The starting design is an antibody Fv that lays its CDR-H3 loop along a strand of its target, a sulfurtransferase of the TusA family. Plausible as they may be, all structures and binding effects here are computed, not measured.

Target sequence: MSHADWEDVVDSPEELDDETAESLLEGAAAVQDMTGEVCPYPQIEAKKAIQRLESGDLLVQETDHVPSTENVPKSVEGEAEAQVWRSGDGLYRIFLRKA

Starting design: VH: EVQLVESGGGLVQPGGSLRLSCAASGFTLSLFYMNWVRQAPGKGLEWVGEIQDKDNGGTTHYAESVKGRFTISRDDSKNSLYLQMNSLKTEDTAVYYCARLPNNDGNKLILLNVENPWGQGTTVTVSS VL: DIVMTQTPLSLSVTPGQPASISCKSSQSLLLRLGFTGLNWVLQKPGQSPQRLIYEVSKRDSGVPDRFSGSGSGTDFTLKISRVEAEDVGVYYCMQSKSYPTFGQGTKLEIK

Computed backbone of the complex, before any changes:
């Protein structure tokens, strides 16, 4: 029920429904809680986590820091493909698939 | 291929010292928490201690049964893990394994489907 | 330290019959983001330990679907729907919420 207060801040990320969220997390090789963190820590930590994964693995980062939804994908460009979803009121999930 | 190979086991008298080595290949050891786990003859698995990844400062932690006597260290240039065992007791007799086990760093990063390799083990016998 | 308690400590099972192993932790194994730090490790005779199940119920690569894990909080179960000769060994639950600790082990034998 977060749709009423949601604001588009990065290419209007779609809200993540519960079924999709469960499916994507089920397939994740790693998950990362970056809520409460600001630049540059989400970018640094995403790059570190990707180093621990194999090609094709999925990393999911949760963040409440809107600039991270753009900056984290940019920071790993060439190393991972990114997809961003809104996962709740002020929450986002950045899905990073290691190249 | 990811591999861990222990060495340095042997026979030692009570009160003696021994240093075990664990050579890692196929991954950069300093990116992960590394662990020593032991198994006394006919007994179960007992965690001995850990060394955290380089980015978390390489902090070490030990089981109460070995604290103050055992020291874990890492040599990044050799991609190797070590266990220094001092003041050995007969109850330290076991097969010692090095293993890459899941992180426990406040759980900000949870590695779900990442390999947890174990070495073949090296035998330490503490006997008079 | 989180204490892990397994029951039974030994099982003798006729091939093709089910087996069930219980594991209880001294405190909740719940992690951030709803994950649970409970794993199952198998040590076959003469071999090093190897992970079988992670995150309570997720089978490691190459693990047959006759193995299933379940549970939450402090109570966990590993089931083998149809035991085969290759399943013999010692099964350990291991928690990864804190410094790893293992259950006592459950030795599975074939009758």
């Amino acid at each position: 029920m977060s749709h009423a207060d949601w604001e588009d801040v990065v290419d209007s990320p779609e809200e993540l429904d519960d079924e999709t969220a469960e499916s994507l997390l089920e397939g994740a090789a790693a998950v990362q809680d970056m809520t409460g963190e600001v630049c540059p820590y989400p970018q640094i930590e995403a790059k570190k986590a990707i180093q621990r994964l194999e090609s094709g693995d999925l990393l999911v980062q949760e963040t409440d820091h809107v600039p991270s939804t753009e900056n984290v994908p940019k920071s790993v460009e060439g190393e991972a493909e990114a997809q961003v979803w809104r996962s709740g009121d002020g929450l986002y999930r950045i899905f990073l698939r290691k190249a | 291929e990811v591999q861990l190979v222990e060495s340095g086991g042997g026979l030692v008298q009570p009160g003696g010292s021994l240093r075990l080595s664990c050579a890692a290949s196929g991954f950069t050891l300093s990116l992960f928490y590394m662990n020593w786990v032991r198994q006394a003859p006919g007994k179960g698995l007992e965690w001995v201690g850990e060394i955290q990844d380089k980015d978390n400062g390489g902090t070490t932690h030990y089981a109460e049964s070995v604290k103050g006597r055992f020291t874990i260290s890492r040599d990044d240039s050799k991609n190797s893990l070590y266990l220094q065992m001092n003041s050995l007791k007969t109850e330290d007799t076991a097969v010692y394994y090095c293993a890459r086990l899941p992180n426990n760093d406040g759980n900000k990063l949870i590695l779900l489907n990442v390999e947890n390799p174990w070495g073949q083990g090296t035998t330490v016998t503490v006997s008079s | 330290d989180i204490v892990m308690t397994q029951t039974p400590l030994s099982l003798s099972v006729t091939p093709g019959q089910p087996a069930s192993i219980s594991c209880k932790s001294s405190q909740s194994l719940l992690l951030r983001l709803g994950f649970t730090g409970l794993n199952w490790v198998l040590q076959k005779p003469g071999q090093s330990p190897q992970r079988l199940i992670y995150e309570v119920s997720k089978r490691d690569s190459g693990v047959p679907d006759r193995f299933s894990g379940s549970g939450s909080g402090t109570d966990f179960t590993l089931k083998i729907s149809r035991v085969e000769a290759e399943d013999v060994g010692v099964y350990y639950c291991m928690q990864s919420k804190s410094y790893p600790t293992f259950g006592q082990g459950t030795k599975l034998e074939i009758k």

Binder residues carry H: for the heavy chain or L: for the light, and target residues have no prefix. Numbering is sequential along each chain.

H:Lys108, H:Ile110, H:Leu112 and H:Asn113 hydrogen-bond, backbone to backbone, with the stretch from Ala29 to Asp33. H:Leu31, H:Phe32 and H:Asp53 gather around Arg52, while CDR-L1 meets Val31, Asp33 and Glu62. Each mutant is made from, and compared with, the best design so far, called the parent sequence.

## Mutant 1

Problem: What do H:Lys108→Tyr and L:Arg32→Lys do?

Solution: Predicted affinity is about unchanged. The tyrosine trades a salt bridge to Glu37 for a hydrogen bond and rests against Met34 and Glu45, while L:Lys32 lacks the arginine's salt bridge to Asp33. Added packing may offset the lost charge pairs.

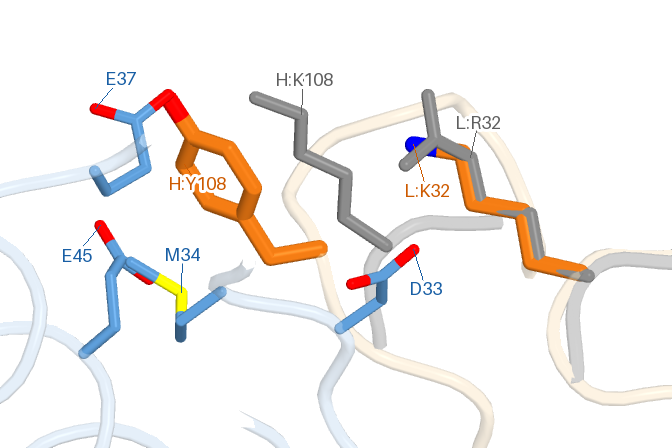
H:Lys108→Tyr and L:Arg32→Lys, with old side chains gray, new ones orange, and target residues Asp33, Met34, Glu37 and Glu45 blue. The close-ups each come from a single predicted structure, whose polar contacts are dashed; a bond that most other predictions lack is treated as absent in the text.

## Mutant 2

Problem: How do H:Glu115→Lys and L:Leu33→Tyr fare?

Solution: Predicted binding is much stronger, and this becomes the parent sequence. The lysine forms a salt bridge with Glu54, where glutamate had no stable contact. The tyrosine stays against Val31 and adds a hydrogen bond to Glu62. Both plausibly suit these acidic partners, though neither is tested alone.

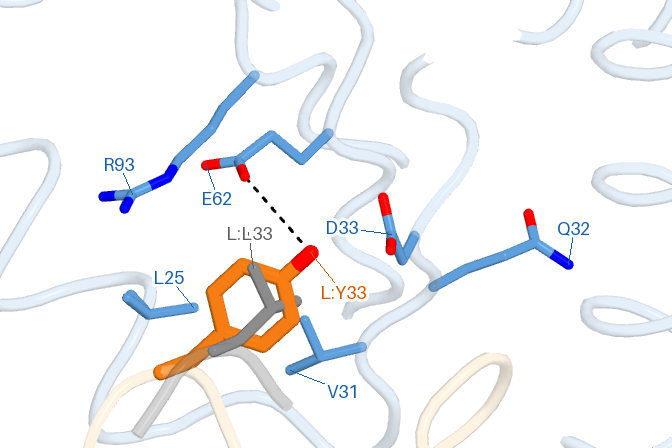
L:Leu33→Tyr with Val31, Asp33 and Glu62.

## Mutant 3

Problem: What follows from H:Val114→Tyr and L:Arg32→His?

Solution: Predicted affinity is lower. The tyrosine gains a hydrogen bond to Asp57, but the histidine gives up the Asp33 salt bridge. H:Lys115 also loses its bridge to Glu54, which may be the greater cost.

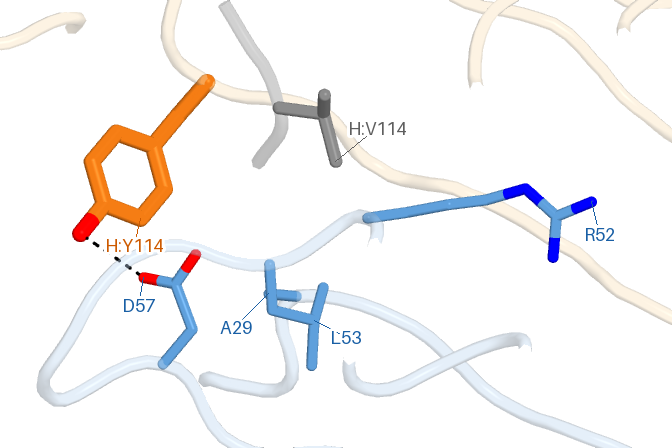
H:Val114→Tyr with Ala29, Arg52, Leu53 and Asp57.

## Mutant 4

Problem: Where do H:Asp55→Ile and H:Ile110→Val leave the design?

Solution: It scores below the parent sequence. The new residues still touch Lys48 and bond to the Val31 backbone, respectively. H:Leu112 loses packing with Ala29 while H:Lys108 gains it with Met34, so the contacts offer no clear cause.

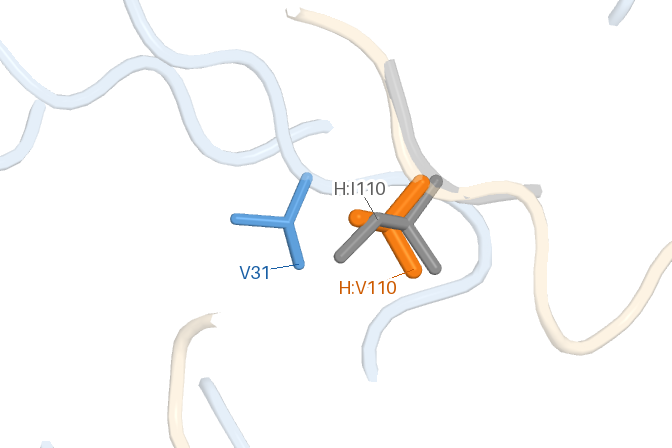
H:Ile110→Val with Val31.

## Mutant 5

Problem: What comes of H:Asp55→Asn, H:Leu109→Ile, H:Leu112→Tyr and L:Arg32→Tyr?

Solution: Predicted binding is far weaker. H:Ile109 loses the leucine's contact with Arg52, and H:Tyr112 loses the backbone bond to Ala29, suggesting that the reshaped loop fits poorly. H:Asn55 still meets Lys48, and L:Tyr32 holds Asp33 by a hydrogen bond instead of a salt bridge.

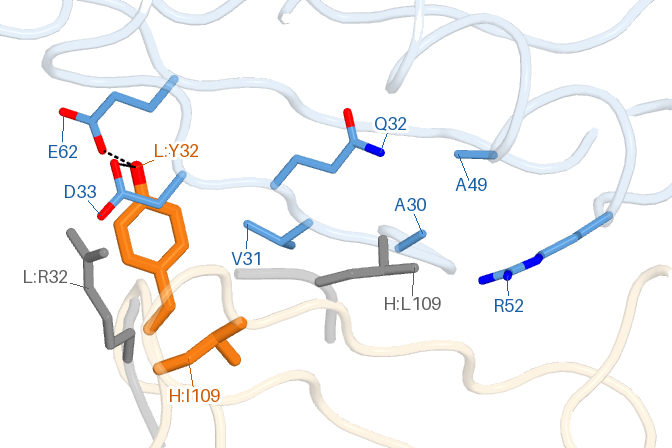
H:Leu109→Ile and L:Arg32→Tyr with Val31, Gln32, Asp33 and Arg52.

## Mutant 6

Problem: What is the effect of H:Asn113→Val and L:Tyr33→Ser?

Solution: Predicted affinity is much lower. The valine keeps the Ala29 contacts, but serine seems too short to cover Val31 or bond to Glu62. The salt bridge from H:Lys115 to Glu54 also disappears.

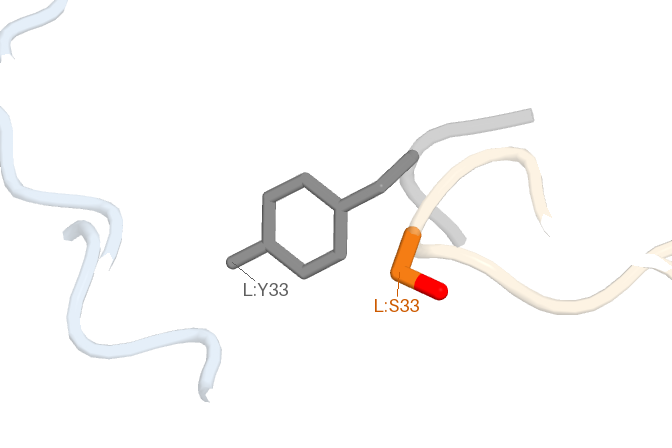
L:Tyr33→Ser, with the old binder laid onto the new pose and no target residue near enough to draw.

## Mutant 7

Problem: How do H:Lys108→Tyr, H:Val114→Leu, H:Lys115→Phe and L:Ser96→Thr perform together?

Solution: They give weaker predicted binding. Phenylalanine cannot pair with the charge of Glu54, and CDR-H3 loses backbone bonds from H:Tyr108 to Asp33 and from H:Asn113 to Ala29. The other two sites have little or no target contact before or after.

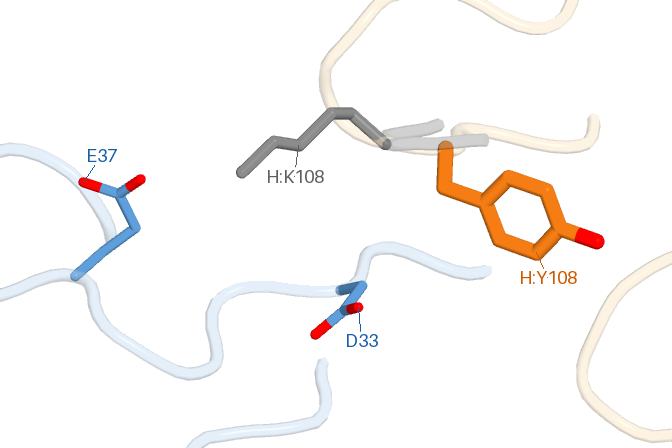
H:Lys108→Tyr with Asp33 and Glu37.

## Mutant 8

Problem: What happens with H:Asp105→Asn and L:Arg32→Ser?

Solution: Predicted affinity is higher, and both replacements are kept. Neither new residue steadily touches the target, so the arginine's bridge to Asp33 appears dispensable. The benefit may be indirect: H:Asp55 now pairs with Arg52, L:Tyr33 reaches Asp33, and H:Leu109 shifts from Arg52 to Ala49.

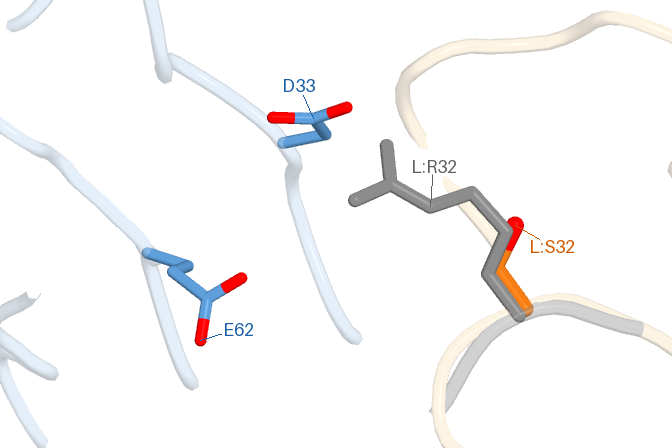
L:Arg32→Ser with Asp33 and Glu62.

## Mutant 9

Problem: What results from H:Phe32→Trp, H:Asp55→Tyr, H:Ile110→Val and H:Leu112→Val?

Solution: The mutant scores about level with the parent sequence, which stays. Tryptophan still lies against Arg52, and both valines preserve the backbone bonds. H:Tyr55 forfeits salt bridges to Lys48 and Arg52, and the contacts do not show what compensates.

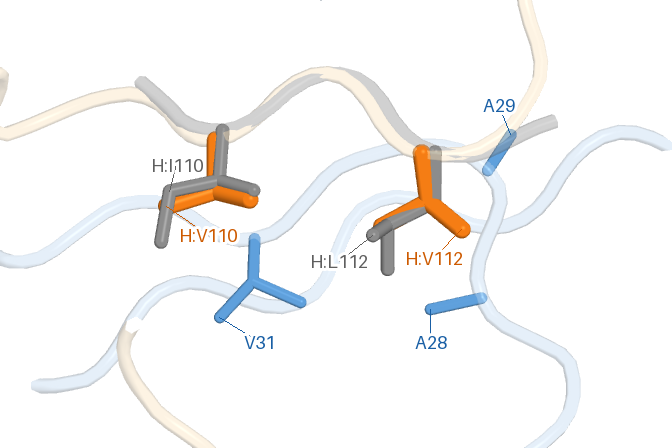
H:Leu112→Val and H:Ile110→Val with Ala28, Ala29 and Val31.

## Mutant 10

Problem: What do H:Lys108→Tyr, H:Lys115→Phe, L:Tyr33→Leu and L:Lys58→Ile do?

Solution: Predicted binding is weaker. The lysines' salt bridges to Glu37, Glu54 and Glu26 vanish, as does the hydrogen bond to Glu62. H:Tyr108 bonds to Glu37 and H:Arg100 takes over Glu54, apparently without making up the loss.

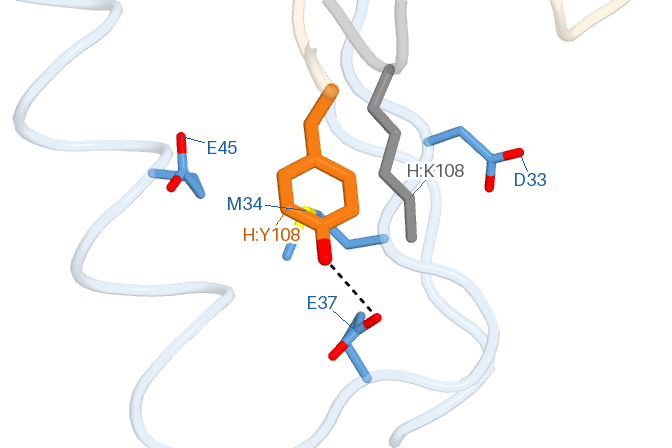
H:Lys108→Tyr with Asp33, Met34, Glu37 and Glu45.

## Mutant 11

Problem: How do H:Asp55→Tyr and H:Asn113→Leu fare?

Solution: The pair scores far below the parent sequence. Tyrosine exchanges salt bridges with Lys48 and Arg52 for a hydrogen bond to Gln51. Mutant 9 tolerates that replacement, so suspicion falls on the leucine, although its Ala29 contacts match the asparagine's.

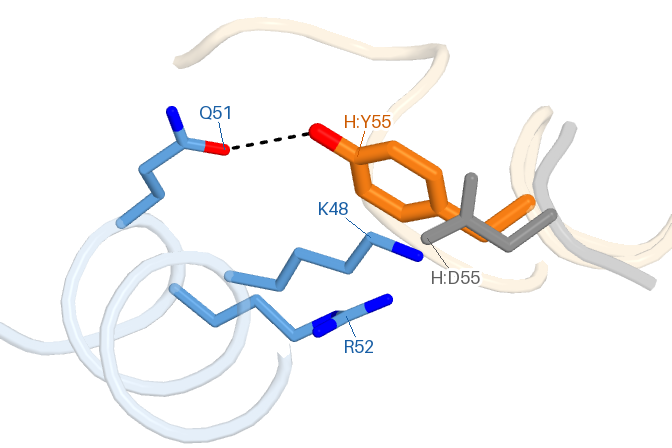
H:Asp55→Tyr with Lys48, Gln51 and Arg52.

## Mutant 12

Problem: What follows from H:Leu112→Arg and L:Tyr33→Val?

Solution: Predicted affinity is lower. Arginine adds hydrogen bonds to the backbone of Leu25, Glu26 and Ala28, but valine lets go of Val31, Asp33 and Glu62. Losing the tyrosine probably outweighs the new bonds.

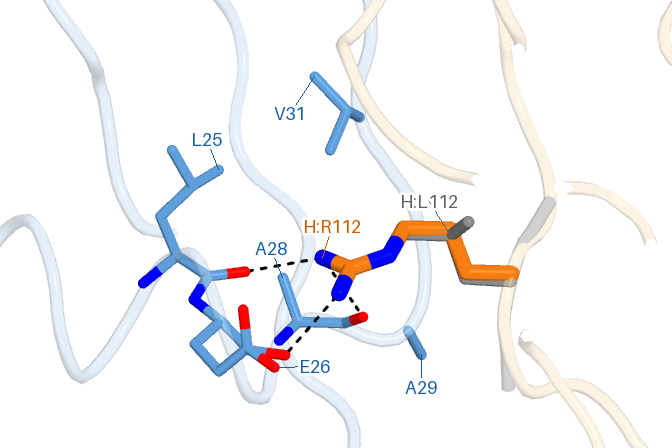
H:Leu112→Arg with Leu25, Glu26, Ala28 and Ala29.

## Mutant 13

Problem: What comes of H:Asn56→Gly, H:Ile110→Met, H:Asn113→Gly and L:Tyr99→His?

Solution: Predicted binding is stronger, and all four enter the parent sequence. The flexible methionine adds packing against Val31, while H:Gly113 sheds packing with Ala29 but keeps the backbone bond. The other two sites make no lasting target contact. A better hydrophobic fit may help, but no replacement can be credited alone.

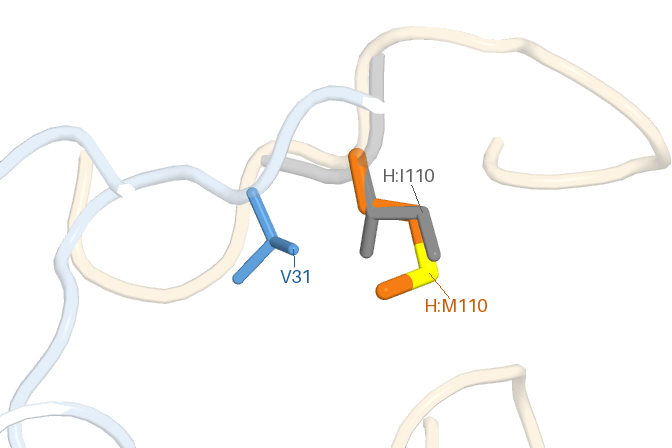
H:Ile110→Met with Val31.

## Mutant 14

Problem: Where do H:Leu31→Trp, H:Phe32→Glu, H:Asp53→Ser and H:Lys115→Tyr leave the design?

Solution: Its predicted affinity is far lower. Tryptophan reaches Lys48 and glutamate pairs with Arg52, but Arg52 loses its bridges to H:Asp53 and H:Asp55, and Glu54 loses its lysine partner. The net loss of charge pairing is a likely cause.

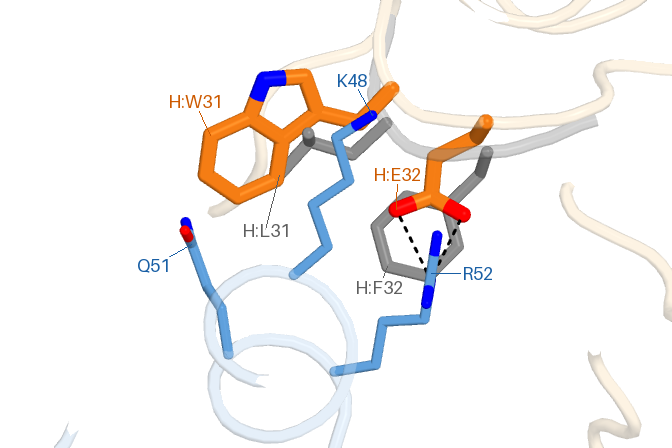
H:Leu31→Trp and H:Phe32→Glu with Lys48, Gln51 and Arg52, the old binder laid onto the new pose.

## Mutant 15

Problem: What happens with H:Leu31→Gln, H:Leu109→Met, H:Leu112→His and L:Tyr33→Lys?

Solution: Much weaker binding is predicted. Glutamine loses contact with Gln51, methionine with Arg52, and histidine touches Val31 instead of bonding to the Ala29 backbone. L:Lys33 forms salt bridges with Asp33 and Glu62, yet both it and H:Met110 stop packing against Val31. The new charge pairs seem unable to repay the poorer fit.

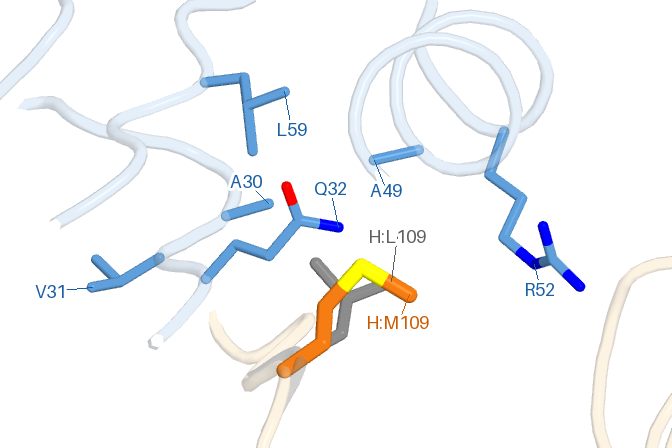
H:Leu109→Met with Gln32, Ala49 and Arg52.

## What the predictions favor

Mutant 13, which also carries the replacements of mutants 2 and 8, is the best overall and scores far above the starting design.

Final design: VH: EVQLVESGGGLVQPGGSLRLSCAASGFTLSLFYMNWVRQAPGKGLEWVGEIQDKDGGGTTHYAESVKGRFTISRDDSKNSLYLQMNSLKTEDTAVYYCARLPNNNGNKLMLLGVKNPWGQGTTVTVSS VL: DIVMTQTPLSLSVTPGQPASISCKSSQSLLLSYGFTGLNWVLQKPGQSPQRLIYEVSKRDSGVPDRFSGSGSGTDFTLKISRVEAEDVGVYYCMQSKSHPTFGQGTKLEIK

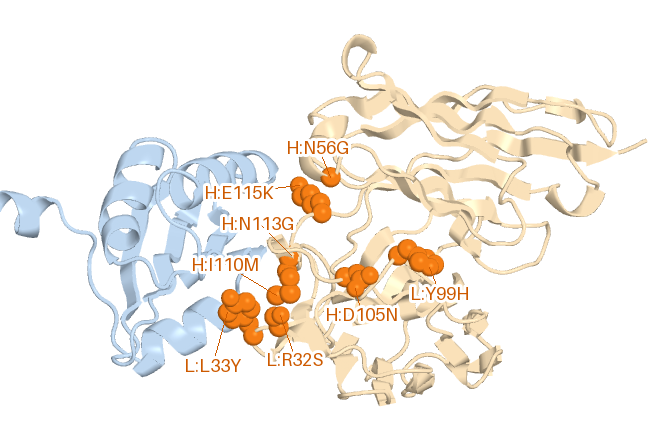
The whole final complex, with the target pale blue, the binder pale orange and side chains that differ from the start as orange spheres.

The predictions favor a CDR-H3 whose backbone pairs with Ala29, Val31 and Asp33, supported by hydrophobic H:Leu109 and H:Met110. Around it they favor complementary charges: H:Lys108 at Glu37, H:Lys115 at Glu54, and H:Asp53 and H:Asp55 at the basic patch of Lys48 and Arg52, beside aromatic H:Phe32. L:Tyr33 offers both a ring for Val31 and a hydroxyl for Glu62, while small L:Ser32 suffices next door.

Because replacements always come in groups, the cautions are inferences. Every mutant that removes L:Tyr33, H:Lys115 or H:Leu109 scores lower, as does every one that puts a larger residue in place of H:Leu112 or a branched hydrophobic one where H:Gly113 now sits. The predictions favor avoiding those changes and keeping the loop seated along the target's strand.